The site on the methionine sulfoxide reductase MsrB from Hathewaya histolytica posed a mixed chemical problem. Aromatic and sulfur-containing side chains lay beside charged groups and exposed loop backbone, so a binder had to cover greasy surface without stranding polar atoms.

Target sequence: MNHKKEKEYKKLDTEKLKENLTELQYNVTQRNATEKPFLNKYDKHFEDGIYVDIVSGEPLFLSIDKFNSGCGWPAFSKPISRKYIKERADFSHGMSRIEVRSKNADSHLGHVFNDGPIENGGMRYCINSASLKFIAKDKLKEEGYEEFLPLFEKDKQEL

Starting 70-residue minibinder: MKLKKANKKKIKKYSKKLKISEEEFIEILKKAKKHKLSPDSVFMIFAGLNSSLSDKTLDEIVELYEEYEF

The two are predicted to dock like this:
């Protein structure tokens, strides 16, 4: 996908982050905490829109790519664009996992697993709700995310 | 069935350690099986439910998940 960069996404300084984030949001994004499964904001949320980084507002995931994984956290088959995501090895708990972070804010988001549905590419991005802010489809223009509206019509044009 | 009786004992044991009902524990296991979640994914779910559990106990719960048929 060839997107022209039009909007910069920046991280506020640490003191402003502490003022603007809940303790949970701060601990998850800045301290790599994991929120409780099944009792988080977006686990069972399936409304049309996009999920952006709670710190920077950078666009991370589409509602179209969200699926019910049974894992207790919001799950996505792929990011909107890999330019807003970075991945790194995580060896905590004696496991070899792939941590997912936002590129610009460097927020901890969660992990990616290869146990996702094969029909959707086999990947499952398992993301903390506390790292995300949802922007409804009908608010995208108003919130400055109009460039992502065409992504909700793409499946119809690729018949 | 003997395996089902052994599973009932383990479900009671681990649901108590997780501080959730047996029904909630079974439902989590069933959903994880339905979605074919990896053992590492199941480990993370239960670690998140009770962060005070040892890795050994979490491994035992994952072993139950791998053995359990619904």
């Amino acid at each position: 996908m060839n997107h022209k960069k039009e909007k910069e996404y920046k991280k506020l300084d640490t003191e402003k982050l502490k003022e603007n984030l809940t303790e949970l949001q701060y601990n998850v994004t800045q301290r790599n905490a994991t929120e409780k499964p099944f009792l988080n904001k977006y686990d069972k949320h399936f409304e049309d829109g996009i999920y952006v980084d709670i710190v920077s507002g950078e666009p991370l995931f589409l509602s179209i790519d969200k699926f019910n994984s049974g894992c207790g956290w919001p799950a996505f088959s792929k990011p909107i664009s890999r330019k807003y995501i970075k991945e790194r090895a995580d060896f905590s708990h004696g496991m070899s996992r792939i941590e997912v972070r936002s590129k610009n804010a460097d927020s901890h988001l969660g992990h990616v697993f290869n146990d996702g549905p094969i029909e959707n590419g086999g990947m499952r991005y398992c993301i903390n709700s506390a790292s995300l802010k949802f922007i409804a489809k009908d608010k995208l223009k108003e919130e400055g995310y109009e460039e992502f509206l065409p992504l909700f019509e793409k499946d119809k044009q690729e018949l | 069935m003997k395996l089902k009786k052994a599973n009932k004992k383990k479900i009671k044991k681990y649901s108590k350690k997780l501080k959730i009902s047996e029904e909630e524990f079974i439902e989590i296991l069933k959903k994880a099986k339905k979605h074919k979640l990896s053992p590492d994914s199941v480990f993370m779910i239960f670690a998140g439910l009770n962060s005070s559990l040892s890795d050994k106990t979490l491994d035992e719960i994952v072993e139950l998940y791998e053995e359990y048929e619904f």

All structures and binding effects described here came from computational prediction, not from experiments. Each variant was built on the working design, meaning the best one up to that point, and compared with it.

## Variant 1: S38H

Binder S38, in the loop before helix 3, lay against target D115 and hydrogen-bonded to it through both backbone and side chain. With histidine there, the design ranked worse. No reliable binding geometry emerged, but a bulky ring plausibly could not reproduce the small hydroxyl's close fit to the carboxylate.

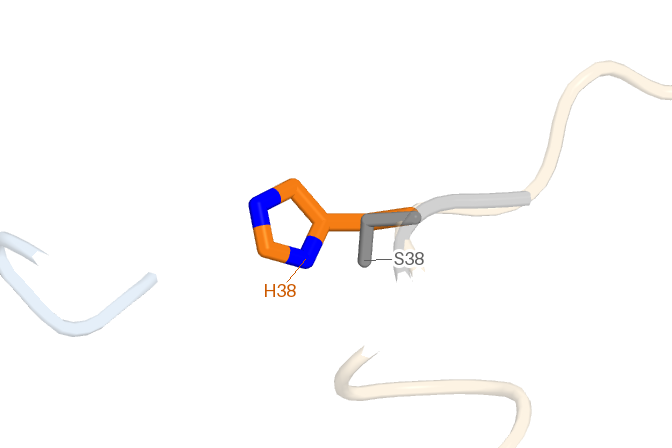
S38H with the old binder laid onto the new pose, the old side chain gray and the new one orange; target residues, blue in other close-ups, were too distant to draw. These views use one predicted model apiece and draw its polar contacts as dashes; the description keeps to bonds found in a majority of the models.

## Variant 2: H35N/K36R/M44W/L49M

Binder H35 hydrogen-bonded to the backbone of target N68 and touched S69 and G70. Binder K36 grazed target D115, while M44 and L49 in helix 3 met target R97 and P37, respectively. Predicted binding was essentially unchanged, and the mutations were not kept.

N35 bonded to the target's S69 backbone instead, and R36 stayed peripheral. W44 spread across target H93, M95, R97 and F113, while M49 added target F38 and a backbone hydrogen bond to target K36. The broader contact brought no net benefit, though gains and losses may have cancelled.

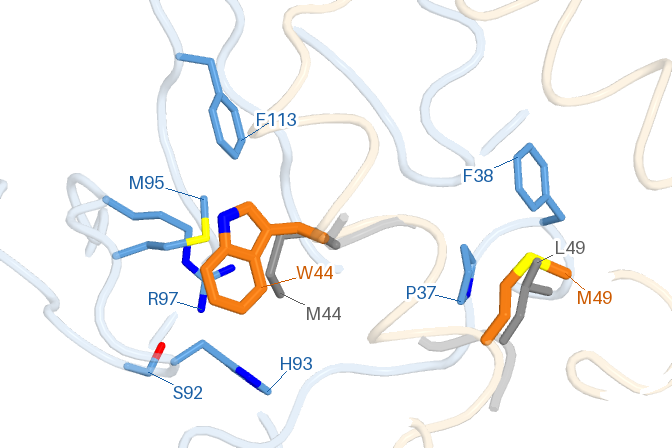
M44W and L49M, with target residues including P37, F38, H93, M95, R97 and F113.

## Variant 3: K31Q/F70Q

Binder K31 in helix 2 sat near another positive charge, target K44, whereas the binder's terminal F70 had no lasting target contact. The pair came out ahead in the prediction and entered the working design. Neither glutamine engaged the target consistently. Relief of charge repulsion was a likely reason, although neither mutation was tested alone.

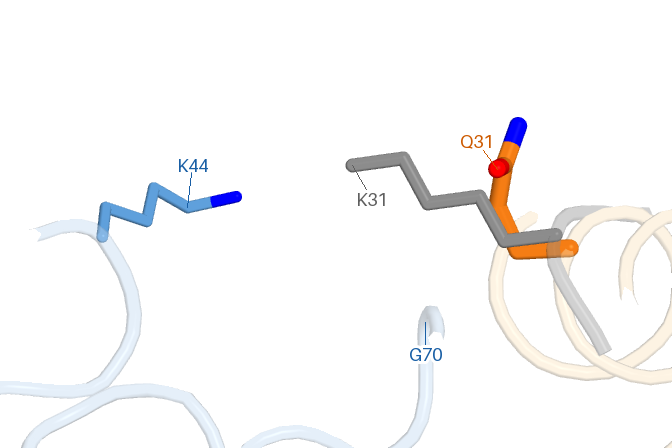
K31Q beside target K44 and G70.

## Variant 4: I45F

In helix 3, binder I45 nestled against target F38 and C71. The predicted effect of phenylalanine was strongly negative, and the binder could no longer be placed with confidence. The space that accommodated a branched aliphatic side chain probably could not take a longer, rigid ring.

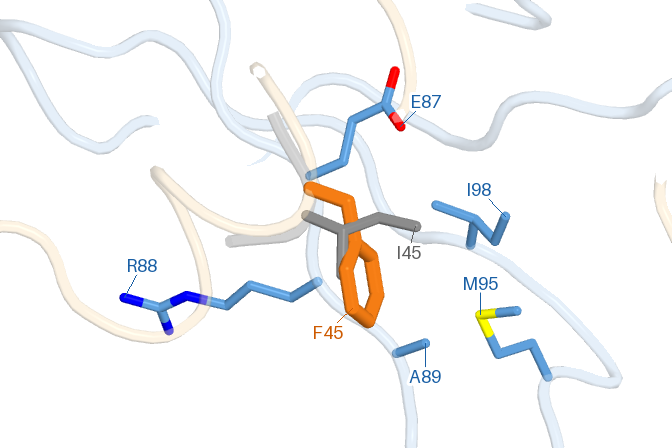
I45F with the old binder laid onto the new pose, showing target E87, R88, A89, M95 and I98.

## Variant 5: K36S/S38Y/S41D/D55H

Binder K36 only brushed target D115, but the others made hydrogen bonds: S38 to target D115, D55 to target H93, and S41 to target D115 and R124 while touching F113. This variant ranked far worse and yielded no trustworthy pose. Aspartate at 41 may have repelled target D115, and tyrosine at 38 may have crowded it, but the individual effects could not be separated.

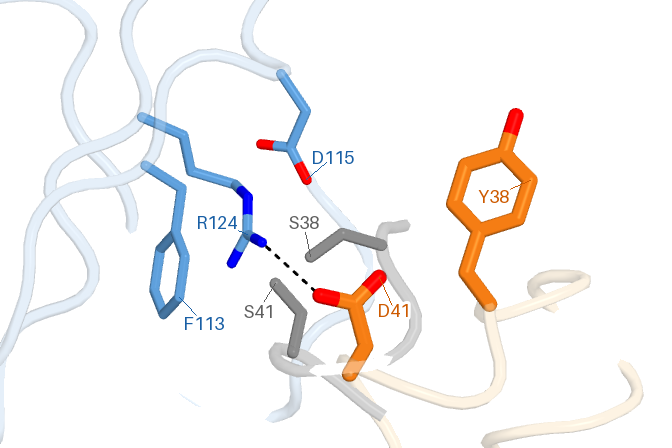
S41D and S38Y with target F113, D115 and R124.

## Variant 6: K19G/E24F/A47N/E67Q

None of these binder residues, spread over a loop and helices 2, 3 and 4, had a persistent partner on the target. Together the mutations improved predicted binding, and all were carried forward.

F24 now rested against target F38 and N47 skimmed target H93, while G19 and Q67 made no steady contact. A backbone hydrogen bond from binder L49 to target K36 was lost. The new aromatic pairing offered the most obvious explanation, but no variant isolated it.

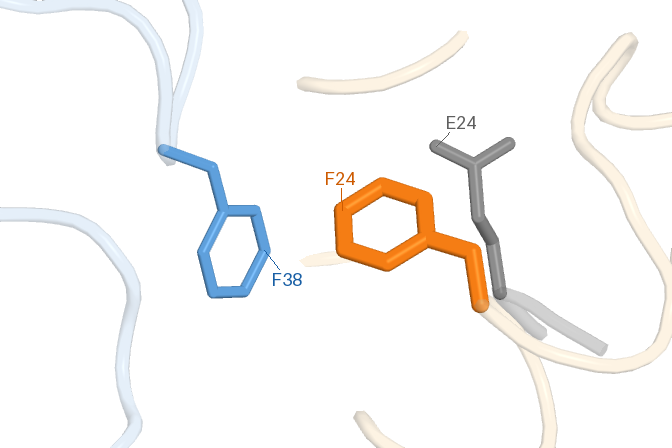
E24F next to target F38.

## Variant 7: H35L/D55H

Both mutations replaced hydrogen-bonding residues: binder H35 in helix 2 reached the target's N68 backbone, and D55 in helix 4 reached target H93. The combination was predicted to destabilize the complex severely, and its geometry was left uncertain. Leucine's inability to form a side-chain hydrogen bond may have mattered, as may the loss of the carboxylate at 55.

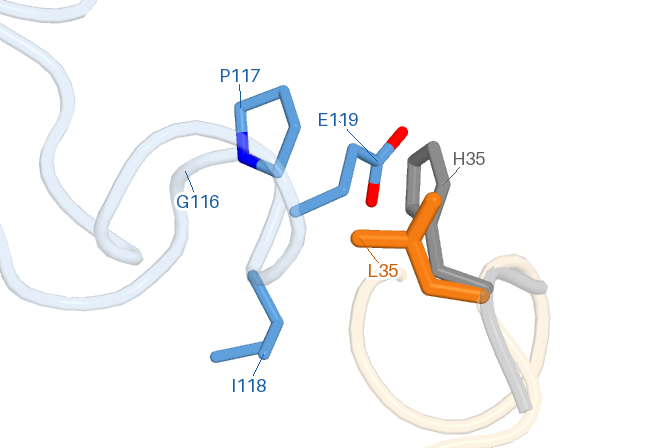
H35L with the old binder laid onto the new pose, showing target G116, P117, I118 and E119.

## Variant 8: H35N/S41D/F43Y/S52G

Binder H35 held the target's N68 backbone, S41 bridged target D115 and R124, and F43 leaned on target H93 and M95. The binder's loop residue S52 had no regular partner. The variant came out far behind in the prediction, with no dependable contacts to inspect. Since H35N had been tolerated in variant 2 and S41D also appeared in variant 5, an acid beside target D115 was the leading, though unproven, suspect.

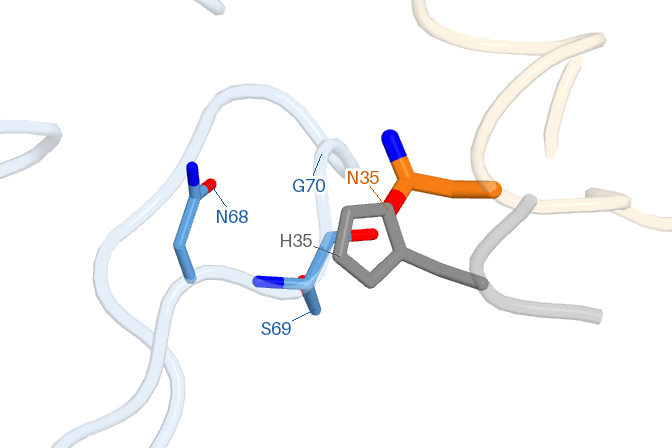
H35N with target N68, S69 and G70.

## Variant 9: K36Y

Binder loop residue K36 made only glancing contact with target D115. Tyrosine ranked slightly better and joined the working design. It touched D115 just as lightly, so the contacts did not explain the small gain.

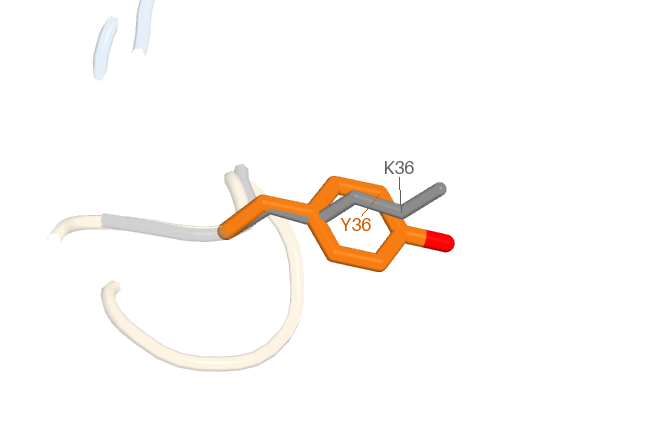
K36Y, with no target residue near enough to draw.

## Variant 10: S41V

This mutation removed the hydroxyl with which binder S41, lying against target F113, bonded to target D115 and R124. Predicted binding was reduced. Valine kept the F113 contact but lost the hydrogen bonds. New contacts from binder I45 to target W73 and from the L49 backbone to target K36 did not compensate, suggesting that serine's polar bridge mattered more than extra packing.

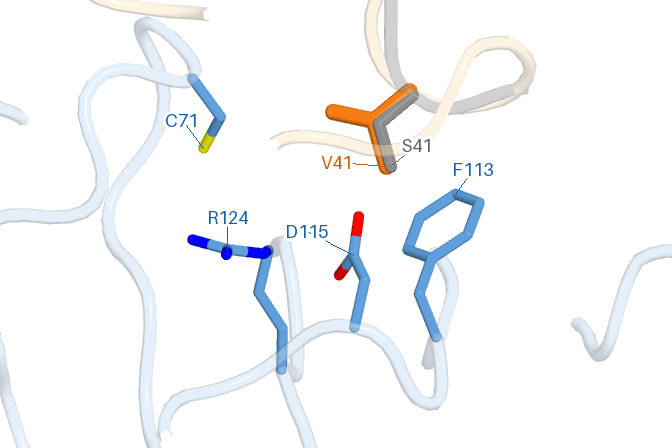
S41V among target C71, F113, D115 and R124.

## Variant 11: G48M

Binder G48 in helix 3 lay just within reach of target K36 and P37. Methionine there ranked far worse. It contacted target T34, P37 and W73, and binder I45 also reached W73. However, binder S38 lost its side-chain hydrogen bond and packing with target D115, and F43 lost target H93. The added bulk probably wedged the binder out of its seat.

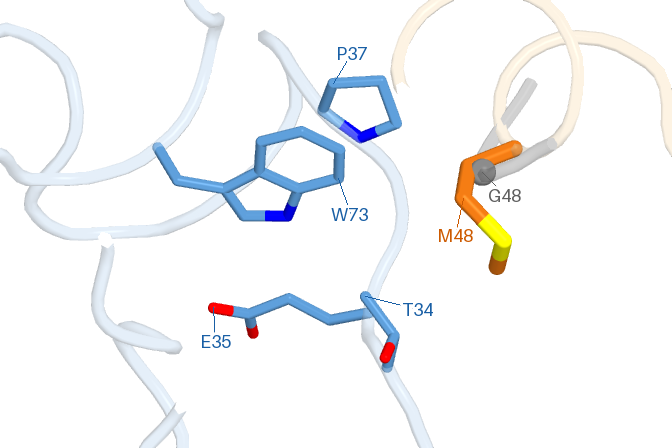
G48M with target T34, E35, P37 and W73.

## Variant 12: H35S

Here binder H35, which bonded to the target's N68 backbone and covered S69, was changed alone. Predicted binding fell sharply. Serine bonded to the S69 backbone instead, and packing disappeared between binder S38, D40 and F43 and target D115, M95 and H93, respectively. Histidine's reach and bulk may therefore have helped position the wider interface.

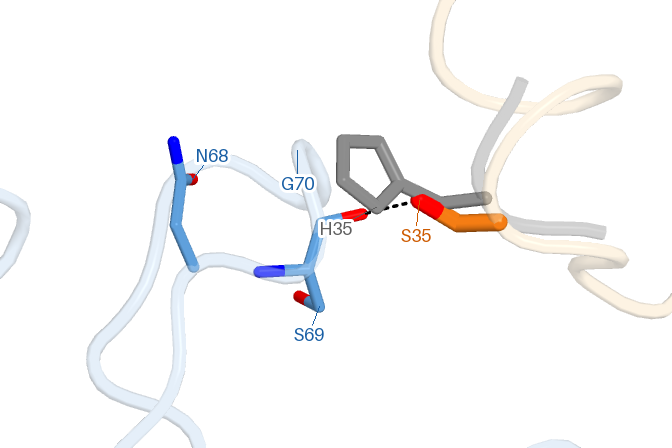
H35S beside target N68, S69 and G70.

## Variant 13: H35N/Y36K

Binder H35, the partner of target N68 and S69, became asparagine again, while Y36, at the fringe of target D115, reverted to lysine. The predicted effect was negative. N35 touched target S69 and bonded to its backbone, binder K36 remained marginal, and binder L49 regained its backbone bond to target K36. Undoing the slight tyrosine gain probably contributed. Asparagine may also have carried a cost that other mutations masked in variant 2.

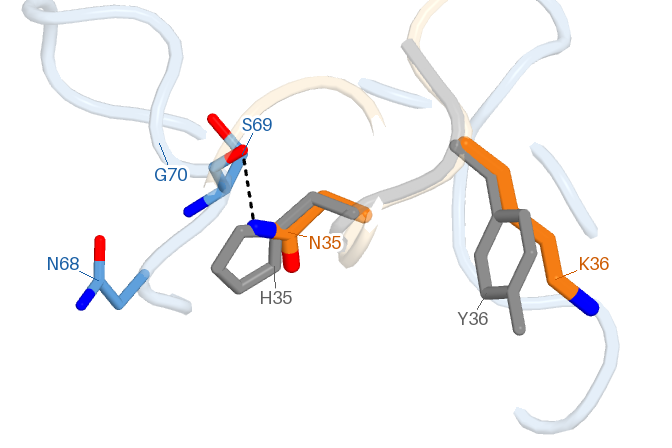
H35N and Y36K with target N68, S69 and G70.

## Variant 14: D40L

Binder D40, near the start of helix 3, sat against target M95. Leucine came out far behind in the prediction, and no convincing bound arrangement was found. The methionine contact did not explain this. Aspartate may have stabilized the helix's first turn or suited a partly solvated position.

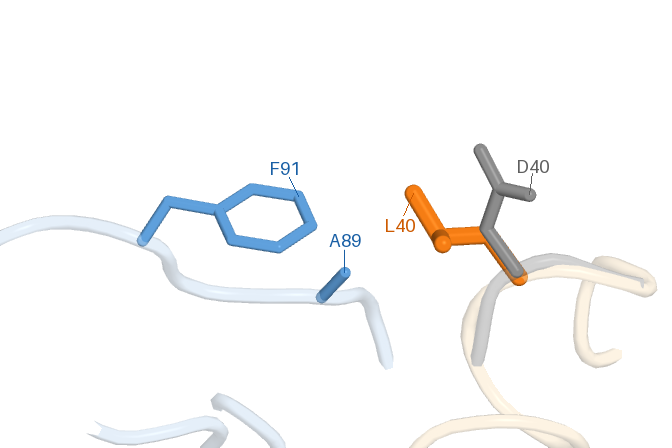
D40L with the old binder laid onto the new pose, showing target A89 and F91.

## What the predictions favored

The best design was variant 9, carrying K19G/E24F/K31Q/K36Y/A47N/E67Q/F70Q. It ranked far better than the start, and its interface was predicted with moderate confidence.

Final sequence: MKLKKANKKKIKKYSKKLGISEEFFIEILKQAKKHYLSPDSVFMIFNGLNSSLSDKTLDEIVELYEQYEQ

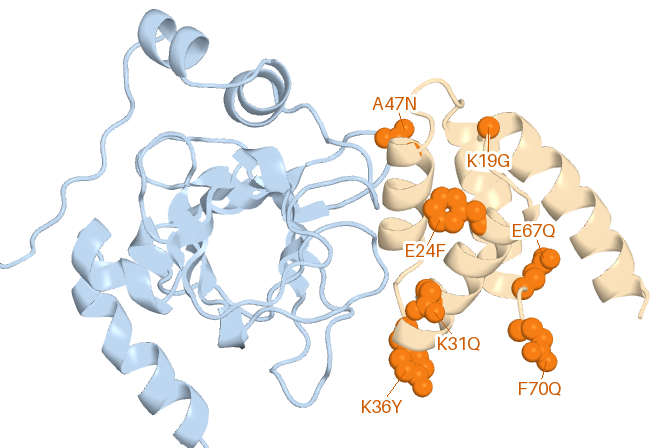
The final complex, with the target pale blue, the binder pale orange and side chains that differ from the start as orange spheres.

The predictions favored keeping the original polar anchors: small serines at binder 38 and 41 for target D115, with S41 also reaching R124, and histidine at 35 for the target's N68 backbone. Binder D55 retained its bond to target H93, though it was never changed alone. Around these, binder L37, F43, M44, I45 and L49 supplied hydrophobic contact, with isoleucine preferred over phenylalanine at 45.

Gains came with changes outside that core, in sets that removed a positive charge near target K44 and placed an aromatic ring, alongside binder I28, on target F38. The predictions argued against extra bulk at binder 38, 45 or 48, serine at 35, leucine at 40, and losing the hydroxyl at 41, even where the replacement made new contacts.